The target is the addiction module toxin RelE from Burkholderia: MAIKSIRRKARFQKEYDGLTDELRGQVDDALRDLMSDPIPAGRRFHSLNGFKNPKIYTIDVTSNKAYKISVEIDGTCATLRRVATHREIDRAP

The starting binder is an antibody Fv: VH: QVQLQQSGPELVRPGVSVKISCKGSGYTFSNSALHWVKQSHAESLEWIGVIFTKNGNTNYNQKFKDKATMTVDISSSTAYLELARLTSEDSAIYYCARDNIVYMSLEYWGQGTLVTVSS VL: DIVMTQTPKFLLVSAGDKVTITCKASQSIEASITWYQQKPGQSPKLLIYYASKRNTGVPDRFTGSGYGTDFTFTISTVQAEDLAVYFCQQTLEYPLTFGGGTKVEIK

Backbone model:
């Protein structure tokens, strides 16, 4: 089922606002793909082990895989948690 | 520099179909979301739906699911709205608009296409 | 579908007056409300998004506030060029839905 709504945590908001214009554009492209059905395979959308309440997913932002978005999914609602380097997301999603 | 250029006004008879266009420039058309909005009078805006240009996926307002068909042609950077079996209730200005997906706000709007249905 | 109830339908004001427009959502939309201005003969123009963020180039006299279900859009000192119809829109979930609009006229 495709995503129909987007909510945002304060940390995502702050991190997104701190990005360059180019990176914000790439985040926007990734979010459009997140709302697609199916999500393109190149985005490597998947759940993270060890996170169940809530489940946390990641989606790649940049083609070099340097940036990711972490997101919670509940039904058709996506809650954007963070946008940061893959290292930062892997350490603290 | 982002521009959405729509096709010109249409004067049509009831019962026919019309297909209007929206050409995007000044941004990467192939990875965007384009919305269509109906304005039947000065104080009435209705969301028809959104089309994701990368793969042609759509999300329609249920009210318009049997009336409207949204498509894209990536090669010409153009989105289309087809309105079927027109009645006087379909007379309106139709806008295309590009969103800011993070906030789902309609940031850039085309100039509008007037569709007039009369006998 | 989320219903947006916008009031008032019409305002007749003098230049320099404060204009206040409200929208009420039928369920919580958090801060996911957007405000548009449509001047005569023009396309809608994005003014405020995410309840209170001004779009680029929008003058400071235009402000928005609210959270949950009750939202306010304000023009602090209205000017002649602000003659327009103003619309709110919930931008939380599809289908996106608009308020019924507020026509603002200047005496």
């Amino acid at each position: 089922m495709a995503i129909k709504s987007i909510r945002r945590k304060a940390r995502f908001q702050k991190e997104y606002d701190g990005l360059t214009d180019e990176l914000r554009g790439q985040v926007d492209d990734a979010l459009r793909d997140l709302m697609s059905d199916p999500i393109p395979a190149g985005r490597r959308f998947h759940s993270l082990n060890g996170f169940k309440n809530p489940k946390i997913y990641t989606i790649d932002v940049t083609s070099n895989k340097a940036y990711k978005i972490s997101v919670e999914i509940d039904g058709t609602c996506a809650t954007l948690r963070r946008v940061a380097t893959h290292r930062e997301i892997d350490r603290a999603p | 520099q982002v521009q959405l250029q729509q096709s010109g006004p249409e004067l049509v008879r009831p019962g026919v179909s019309v297909k209007i266009s929206c050409k995007g420039s000044g941004y990467t058309f192939s990875n965007s979301a384009l919305h269509w909005v109906k304005q039947s009078h000065a104080e009435s805006l209705e969301w028809i739906g959104v089309i994701f240009t990368k793969n042609g996926n759509t999300n329609y307002n249920q009210k318009f699911k049997d009336k409207a068909t949204m498509t894209v042609d990536i090669s010409s950077s153009t989105a289309y709205l087809e309105l079927a079996r027109l009645t006087s209730e379909d007379s309106a200005i139709y806008y295309c608009a590009r969103d800011n997906i993070v906030y789902m706000s309609l940031e850039y709007w085309g100039q509008g296409t007037l569709v007039t249905v009369s006998s | 579908d989320i219903v947006m109830t916008q009031t008032p339908k019409f305002l007749l004001v003098s230049a320099g007056d404060k204009v206040t427009i409200t929208c009420k959502a039928s369920q919580s939309i958090e801060a996911s409300i957007t405000w548009y201005q449509q001047k005569p003969g023009q396309s809608p123009k994005l003014l405020i998004y995410y309840a209170s963020k001004r779009n680029t180039g929008v003058p400071d006299r235009f402000t928005g506030s609210g959270y949950g279900t009750d939202f306010t859009f304000t023009i602090s000192t209205v000017q002649a060029e602000d003659l327009a119809v103003y619309f709110c829109q919930q931008t939380l979930e599809y289908p996106l839905t608009f308020g019924g609009g507020t026509k603002v006229e200047i005496k």

The site spans a target strand from Ser5 to Arg8, helical residues including Gln13, Asp17, Arg32 and Met35, and loop residues such as Lys4, Ser36 and Asp37. Numbering runs sequentially along each chain. Binder residues are labelled heavy or light, and all others are the target's. Every structure and binding effect here is a model prediction, not an experimental finding.

Q: What does serine in place of heavy Asn57, in CDR-H2, do to the starting design?

A: It brings a predicted gain and becomes the current lead. Asparagine only grazes Ser36 and Asp37, whereas serine rests against Ser36 and hydrogen-bonds to the Asp37 backbone. A closer fit to this loop may be the reason.

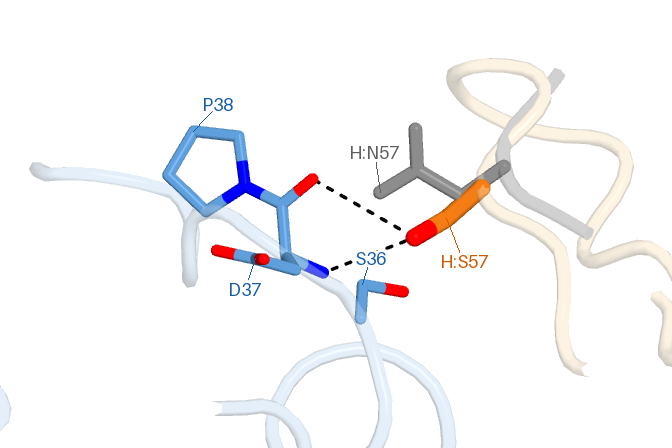
Serine in place of heavy Asn57, with the old side chain gray, the new one orange, and target Ser36, Asp37 and Pro38 blue. Dashes in these pictures mark polar contacts in a single prediction; the text follows the consensus of the predictions, so the two can differ.

Q: How does lysine in place of heavy Ser57 compare?

A: Computed binding holds level, so serine stays. Lysine still lies against Ser36 but gives up the bond to Asp37. Heavy Asn55 now bonds to the backbone of both, which may compensate.

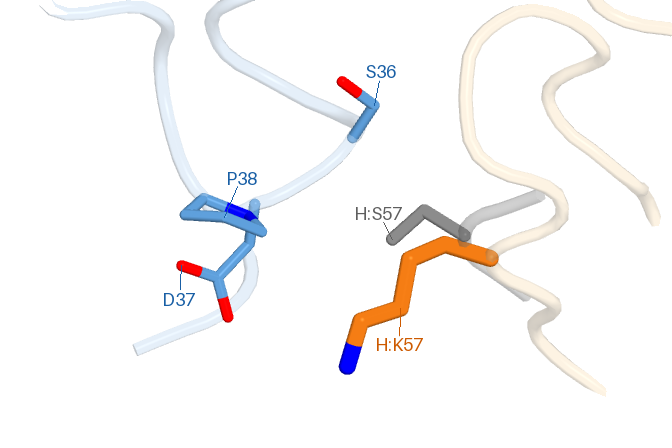
Lysine in place of heavy Ser57, near Ser36, Asp37 and Pro38.

Q: What about serine in place of heavy Asp99, in CDR-H3?

A: The edit is predicted to be harmful and is dropped. Aspartate only brushes Arg32 in the current lead, and serine makes no lasting contact. That small difference explains little, though the two residues form a salt bridge in the starting design, suggesting that the acid matters.

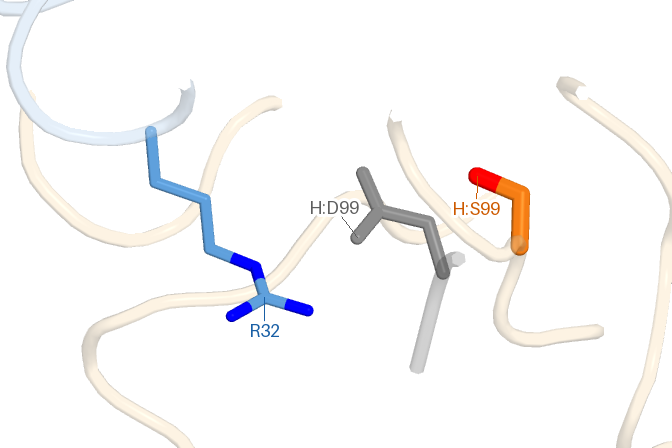
Serine in place of heavy Asp99, near Arg32.

Q: How does arginine in place of light Lys53, in CDR-L2, fare?

A: It outperforms the current lead in silico and is carried forward. Lysine reaches Asp17 in the starting design but has no steady partner in the current lead. Arginine forms that salt bridge, perhaps because its longer, forked side chain meets the carboxylate more easily. Light Tyr50 also gains a hydrogen bond to Gln13.

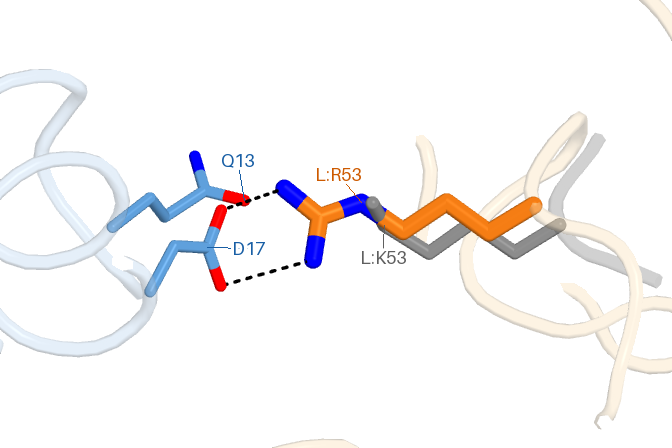
Arginine in place of light Lys53, near Gln13 and Asp17.

Q: And tyrosine in place of light Arg53?

A: Computed binding goes down, so arginine remains. The neutral ring only skims Gln13 and Asp17, and light Tyr50 loses its hold on Gln13. The missing salt bridge is a likely cause.

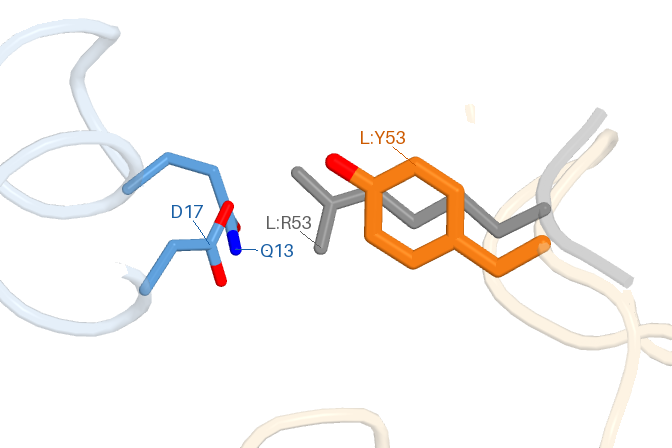
Tyrosine in place of light Arg53, near Gln13 and Asp17.

Q: What follows from alanine in place of heavy Ser32, in CDR-H1?

A: It is predicted to be harmless but brings no gain, and is not kept. Both side chains barely reach the target's Arg32, so the hydroxyl seems dispensable.

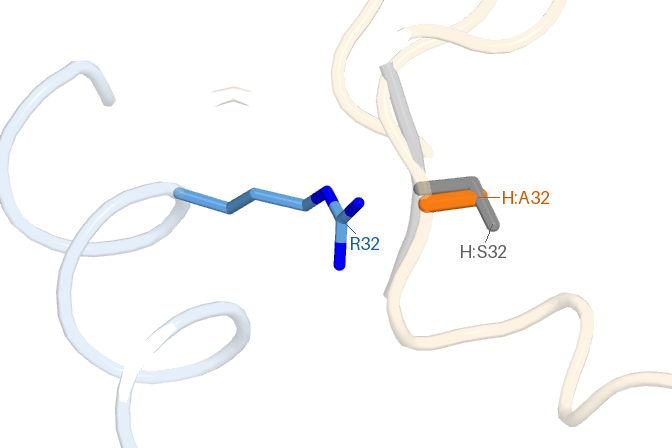
Alanine in place of heavy Ser32, near target Arg32.

Q: What happens with valine in place of heavy Tyr103, in CDR-H3, and phenylalanine in place of light Leu92, in CDR-L3?

A: The pair gives a large predicted loss and is discarded. Tyrosine lies against Arg8, which the shorter valine hardly reaches. Phenylalanine keeps leucine's contact with Arg7 but loses the backbone hydrogen bonds to Ser5 and Ile6. The grip on the strand appears to loosen, though neither edit can be singled out.

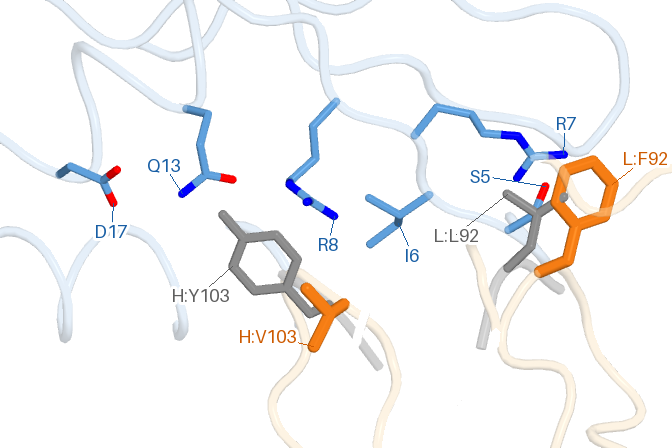
Valine in place of heavy Tyr103 and phenylalanine in place of light Leu92, with Ser5 through Arg8, Gln13 and Asp17.

Q: How about histidine in place of heavy Ile101, in CDR-H3, with lysine in place of light Glu30, in CDR-L1?

A: This candidate underperforms badly in silico and is set aside. The model cannot place it reliably, so its contacts are unknown. In the current lead, isoleucine nestles among Asp28, Leu31, Arg32 and Met35, and glutamate forms a salt bridge with Arg7. A polar ring in that partly hydrophobic niche, a positive charge facing Arg7, or both could be responsible.

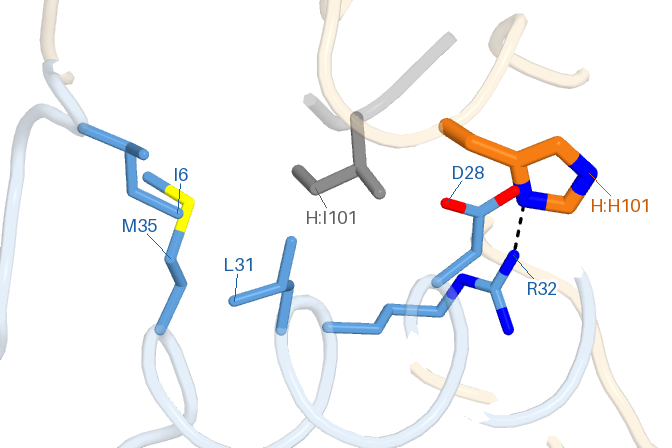
Histidine in place of heavy Ile101, with Ile6, Asp28, Leu31, Arg32 and Met35.

Q: What comes of glycine in place of light Thr91 and isoleucine in place of light Glu93, both in CDR-L3?

A: Together they are predicted to stabilize the complex, and this candidate becomes the current lead. Light position 91 has no steady target contact before or after. Glutamate lies against Ser5, while isoleucine covers Lys4 too. That added contact or a more flexible loop might help, but the edits are not tested separately.

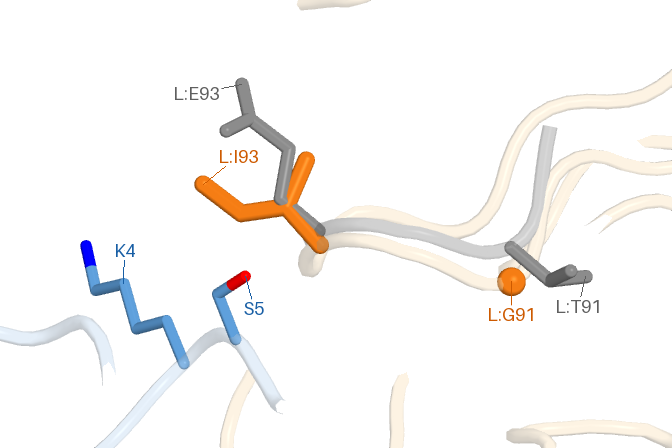
Glycine in place of light Thr91 and isoleucine in place of light Glu93, near Lys4 and Ser5.

Q: What is the effect of aspartate in place of heavy Asn31 and glutamine in place of heavy Ser32, in CDR-H1?

A: Computed binding scarcely moves, and neither edit is kept. Aspartate trades asparagine's packing on Asp29 for a like charge beside it, while preserving the backbone hydrogen bond to Arg32. Glutamine, like serine, only grazes Arg32. Heavy Arg98 no longer sits near Arg32, so one repulsion may replace another.

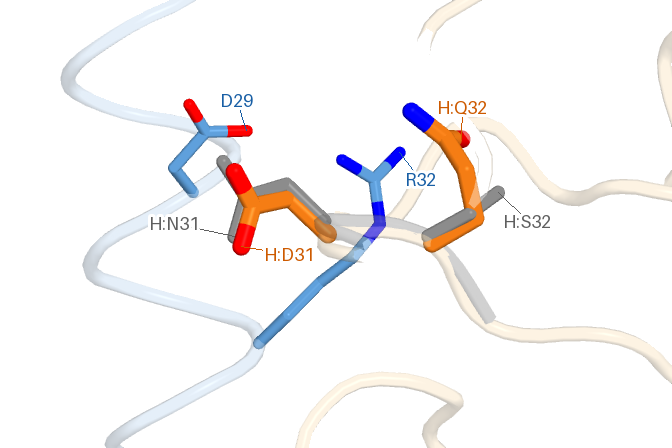
Aspartate in place of heavy Asn31 and glutamine in place of heavy Ser32, near target Asp29 and Arg32.

Q: Where does arginine in place of light Ile93 lead?

A: To no clear predicted change, so isoleucine stays. Arginine keeps the contact with Ser5 but not Lys4, while heavy Tyr103 and light Tyr50 settle against Arg8. This position apparently does not require a hydrophobic side chain.

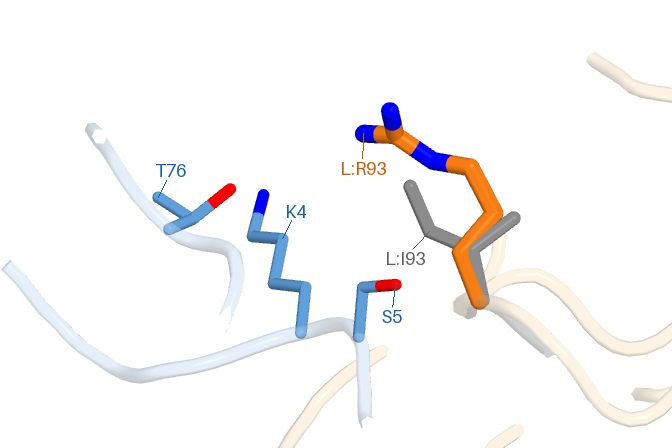
Arginine in place of light Ile93, with Lys4, Ser5 and Thr76.

Q: What about arginine in place of light Tyr94, in CDR-L3?

A: It is predicted to be very harmful and is dropped. Tyrosine lies against Lys4 and Met35 and pairs backbone to backbone with Lys4. Arginine keeps the pairing and adds a hydrogen bond to the Ile3 backbone, but loses the packing, which probably matters more.

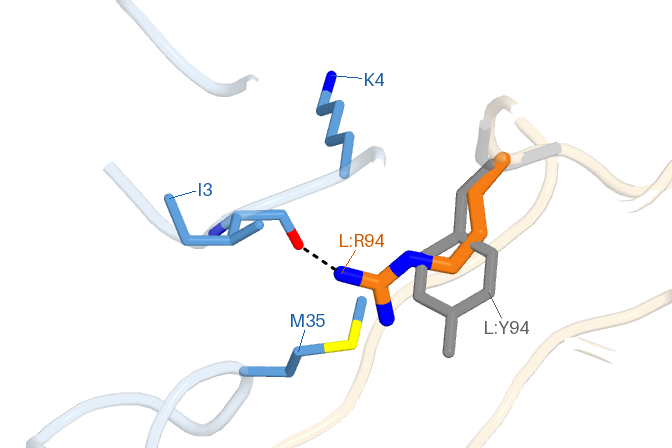
Arginine in place of light Tyr94, near Ile3, Lys4 and Met35.

Q: How do glutamate in place of heavy Asp99 and histidine in place of heavy Met104, both in CDR-H3, perform?

A: The result is a predicted loss, and the current lead stands. Aspartate now holds Arg32 through a salt bridge and a backbone hydrogen bond, whereas the longer glutamate barely meets it. Histidine exchanges methionine's packing on Ser5 for glancing contacts with Lys4, Ser5, Ile6 and Met35. Either edit could account for the loss.

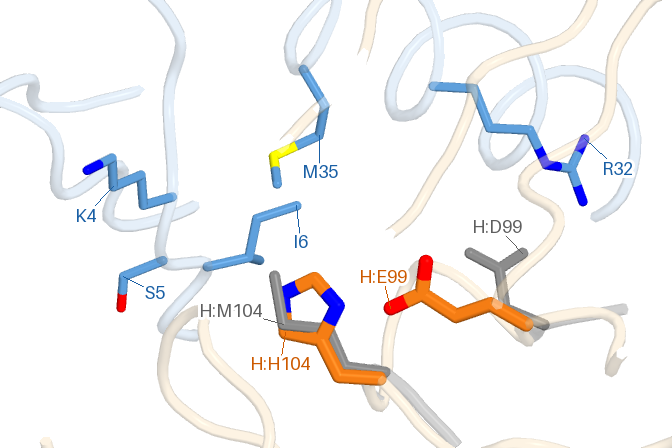
Glutamate in place of heavy Asp99 and histidine in place of heavy Met104, with Lys4, Ser5, Ile6, Arg32 and Met35.

Q: What does valine in place of light Tyr94 do?

A: Computed binding goes down, and tyrosine stays. Valine retains the packing and backbone pairing with Lys4 but falls short of Met35. Heavy Met104 picks up Met35, which may soften the loss.

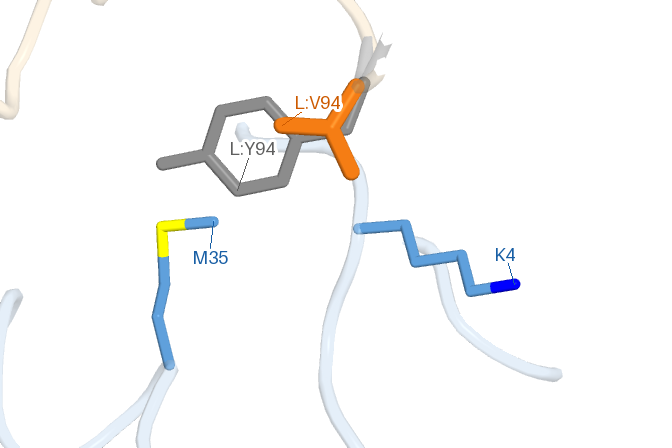
Valine in place of light Tyr94, near Lys4 and Met35.

Q: And glycine in place of heavy Phe52, in CDR-H2, with histidine in place of light Tyr94?

A: The pair is predicted to destabilize the complex severely and is discarded. Glycine has no side chain to replace phenylalanine's ring against Arg32 and Met35, and histidine keeps only the backbone pairing with Lys4. Heavy Lys54 also loses its salt bridge to Asp33, and heavy Ser57 leaves the target loop. Uncovering Met35 may contribute, but each edit's share is unknown.

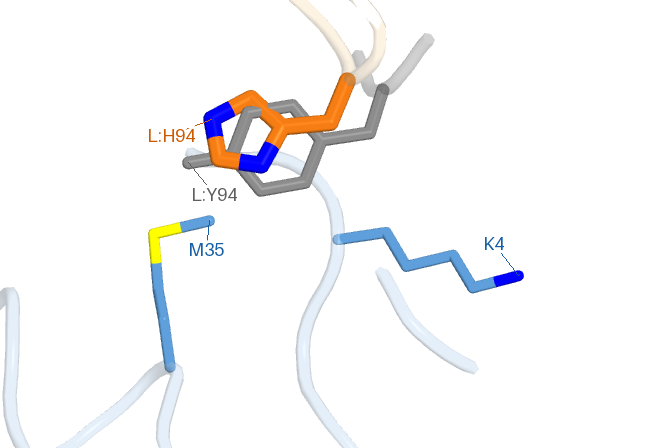
Histidine in place of light Tyr94, near Lys4 and Met35.

Q: How does lysine in place of light Tyr94 compare?

A: It underperforms by a wide margin in silico and is not kept. Lysine preserves the packing and backbone pairing with Lys4 but, like the other replacements, misses Met35. A positive charge beside Lys4 may explain why lysine and arginine both cost more than valine.

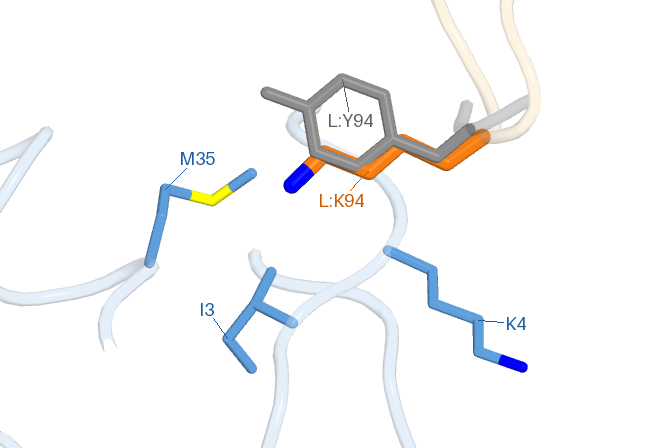
Lysine in place of light Tyr94, near Ile3, Lys4 and Met35.

The best design carries heavy Ser57 and light Arg53, Gly91 and Ile93. It shows a large predicted gain over the start, with a confidently modelled interface: VH: QVQLQQSGPELVRPGVSVKISCKGSGYTFSNSALHWVKQSHAESLEWIGVIFTKNGSTNYNQKFKDKATMTVDISSSTAYLELARLTSEDSAIYYCARDNIVYMSLEYWGQGTLVTVSS VL: DIVMTQTPKFLLVSAGDKVTITCKASQSIEASITWYQQKPGQSPKLLIYYASRRNTGVPDRFTGSGYGTDFTFTISTVQAEDLAVYFCQQGLIYPLTFGGGTKVEIK

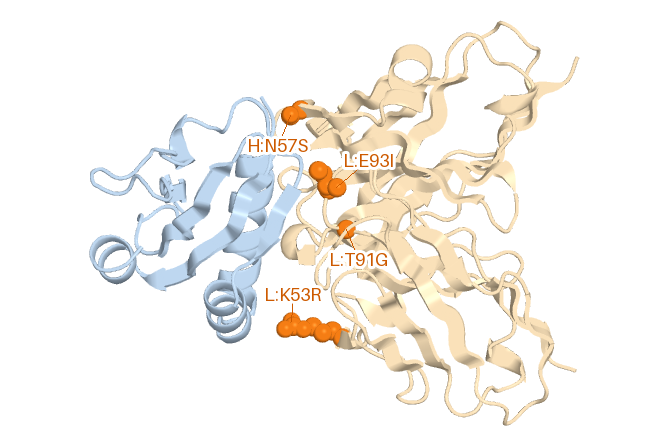
The final complex, with the target pale blue, the binder pale orange, and side chains that differ from the start as orange spheres.

Against this target, the predictions favor tyrosine at light 94 spanning Lys4 and Met35, aspartate at heavy 99 facing Arg32, and arginine at light 53 reaching Asp17. At heavy 57, serine or lysine against Ser36 does better than asparagine. Glycine at light 91 is favored together with isoleucine or arginine at light 93, while heavy 31 and 32 appear tolerant.

With less certainty, since these positions change only in paired edits, the predictions favor keeping hydrophobic heavy Phe52 and Ile101 around Arg32 and Met35, acidic light Glu30 opposite Arg7, and light Leu92 with heavy Tyr103 and Met104 near the strand. They argue against a small or positively charged side chain at light 94, and against giving up the charges that face Arg32 and Asp17.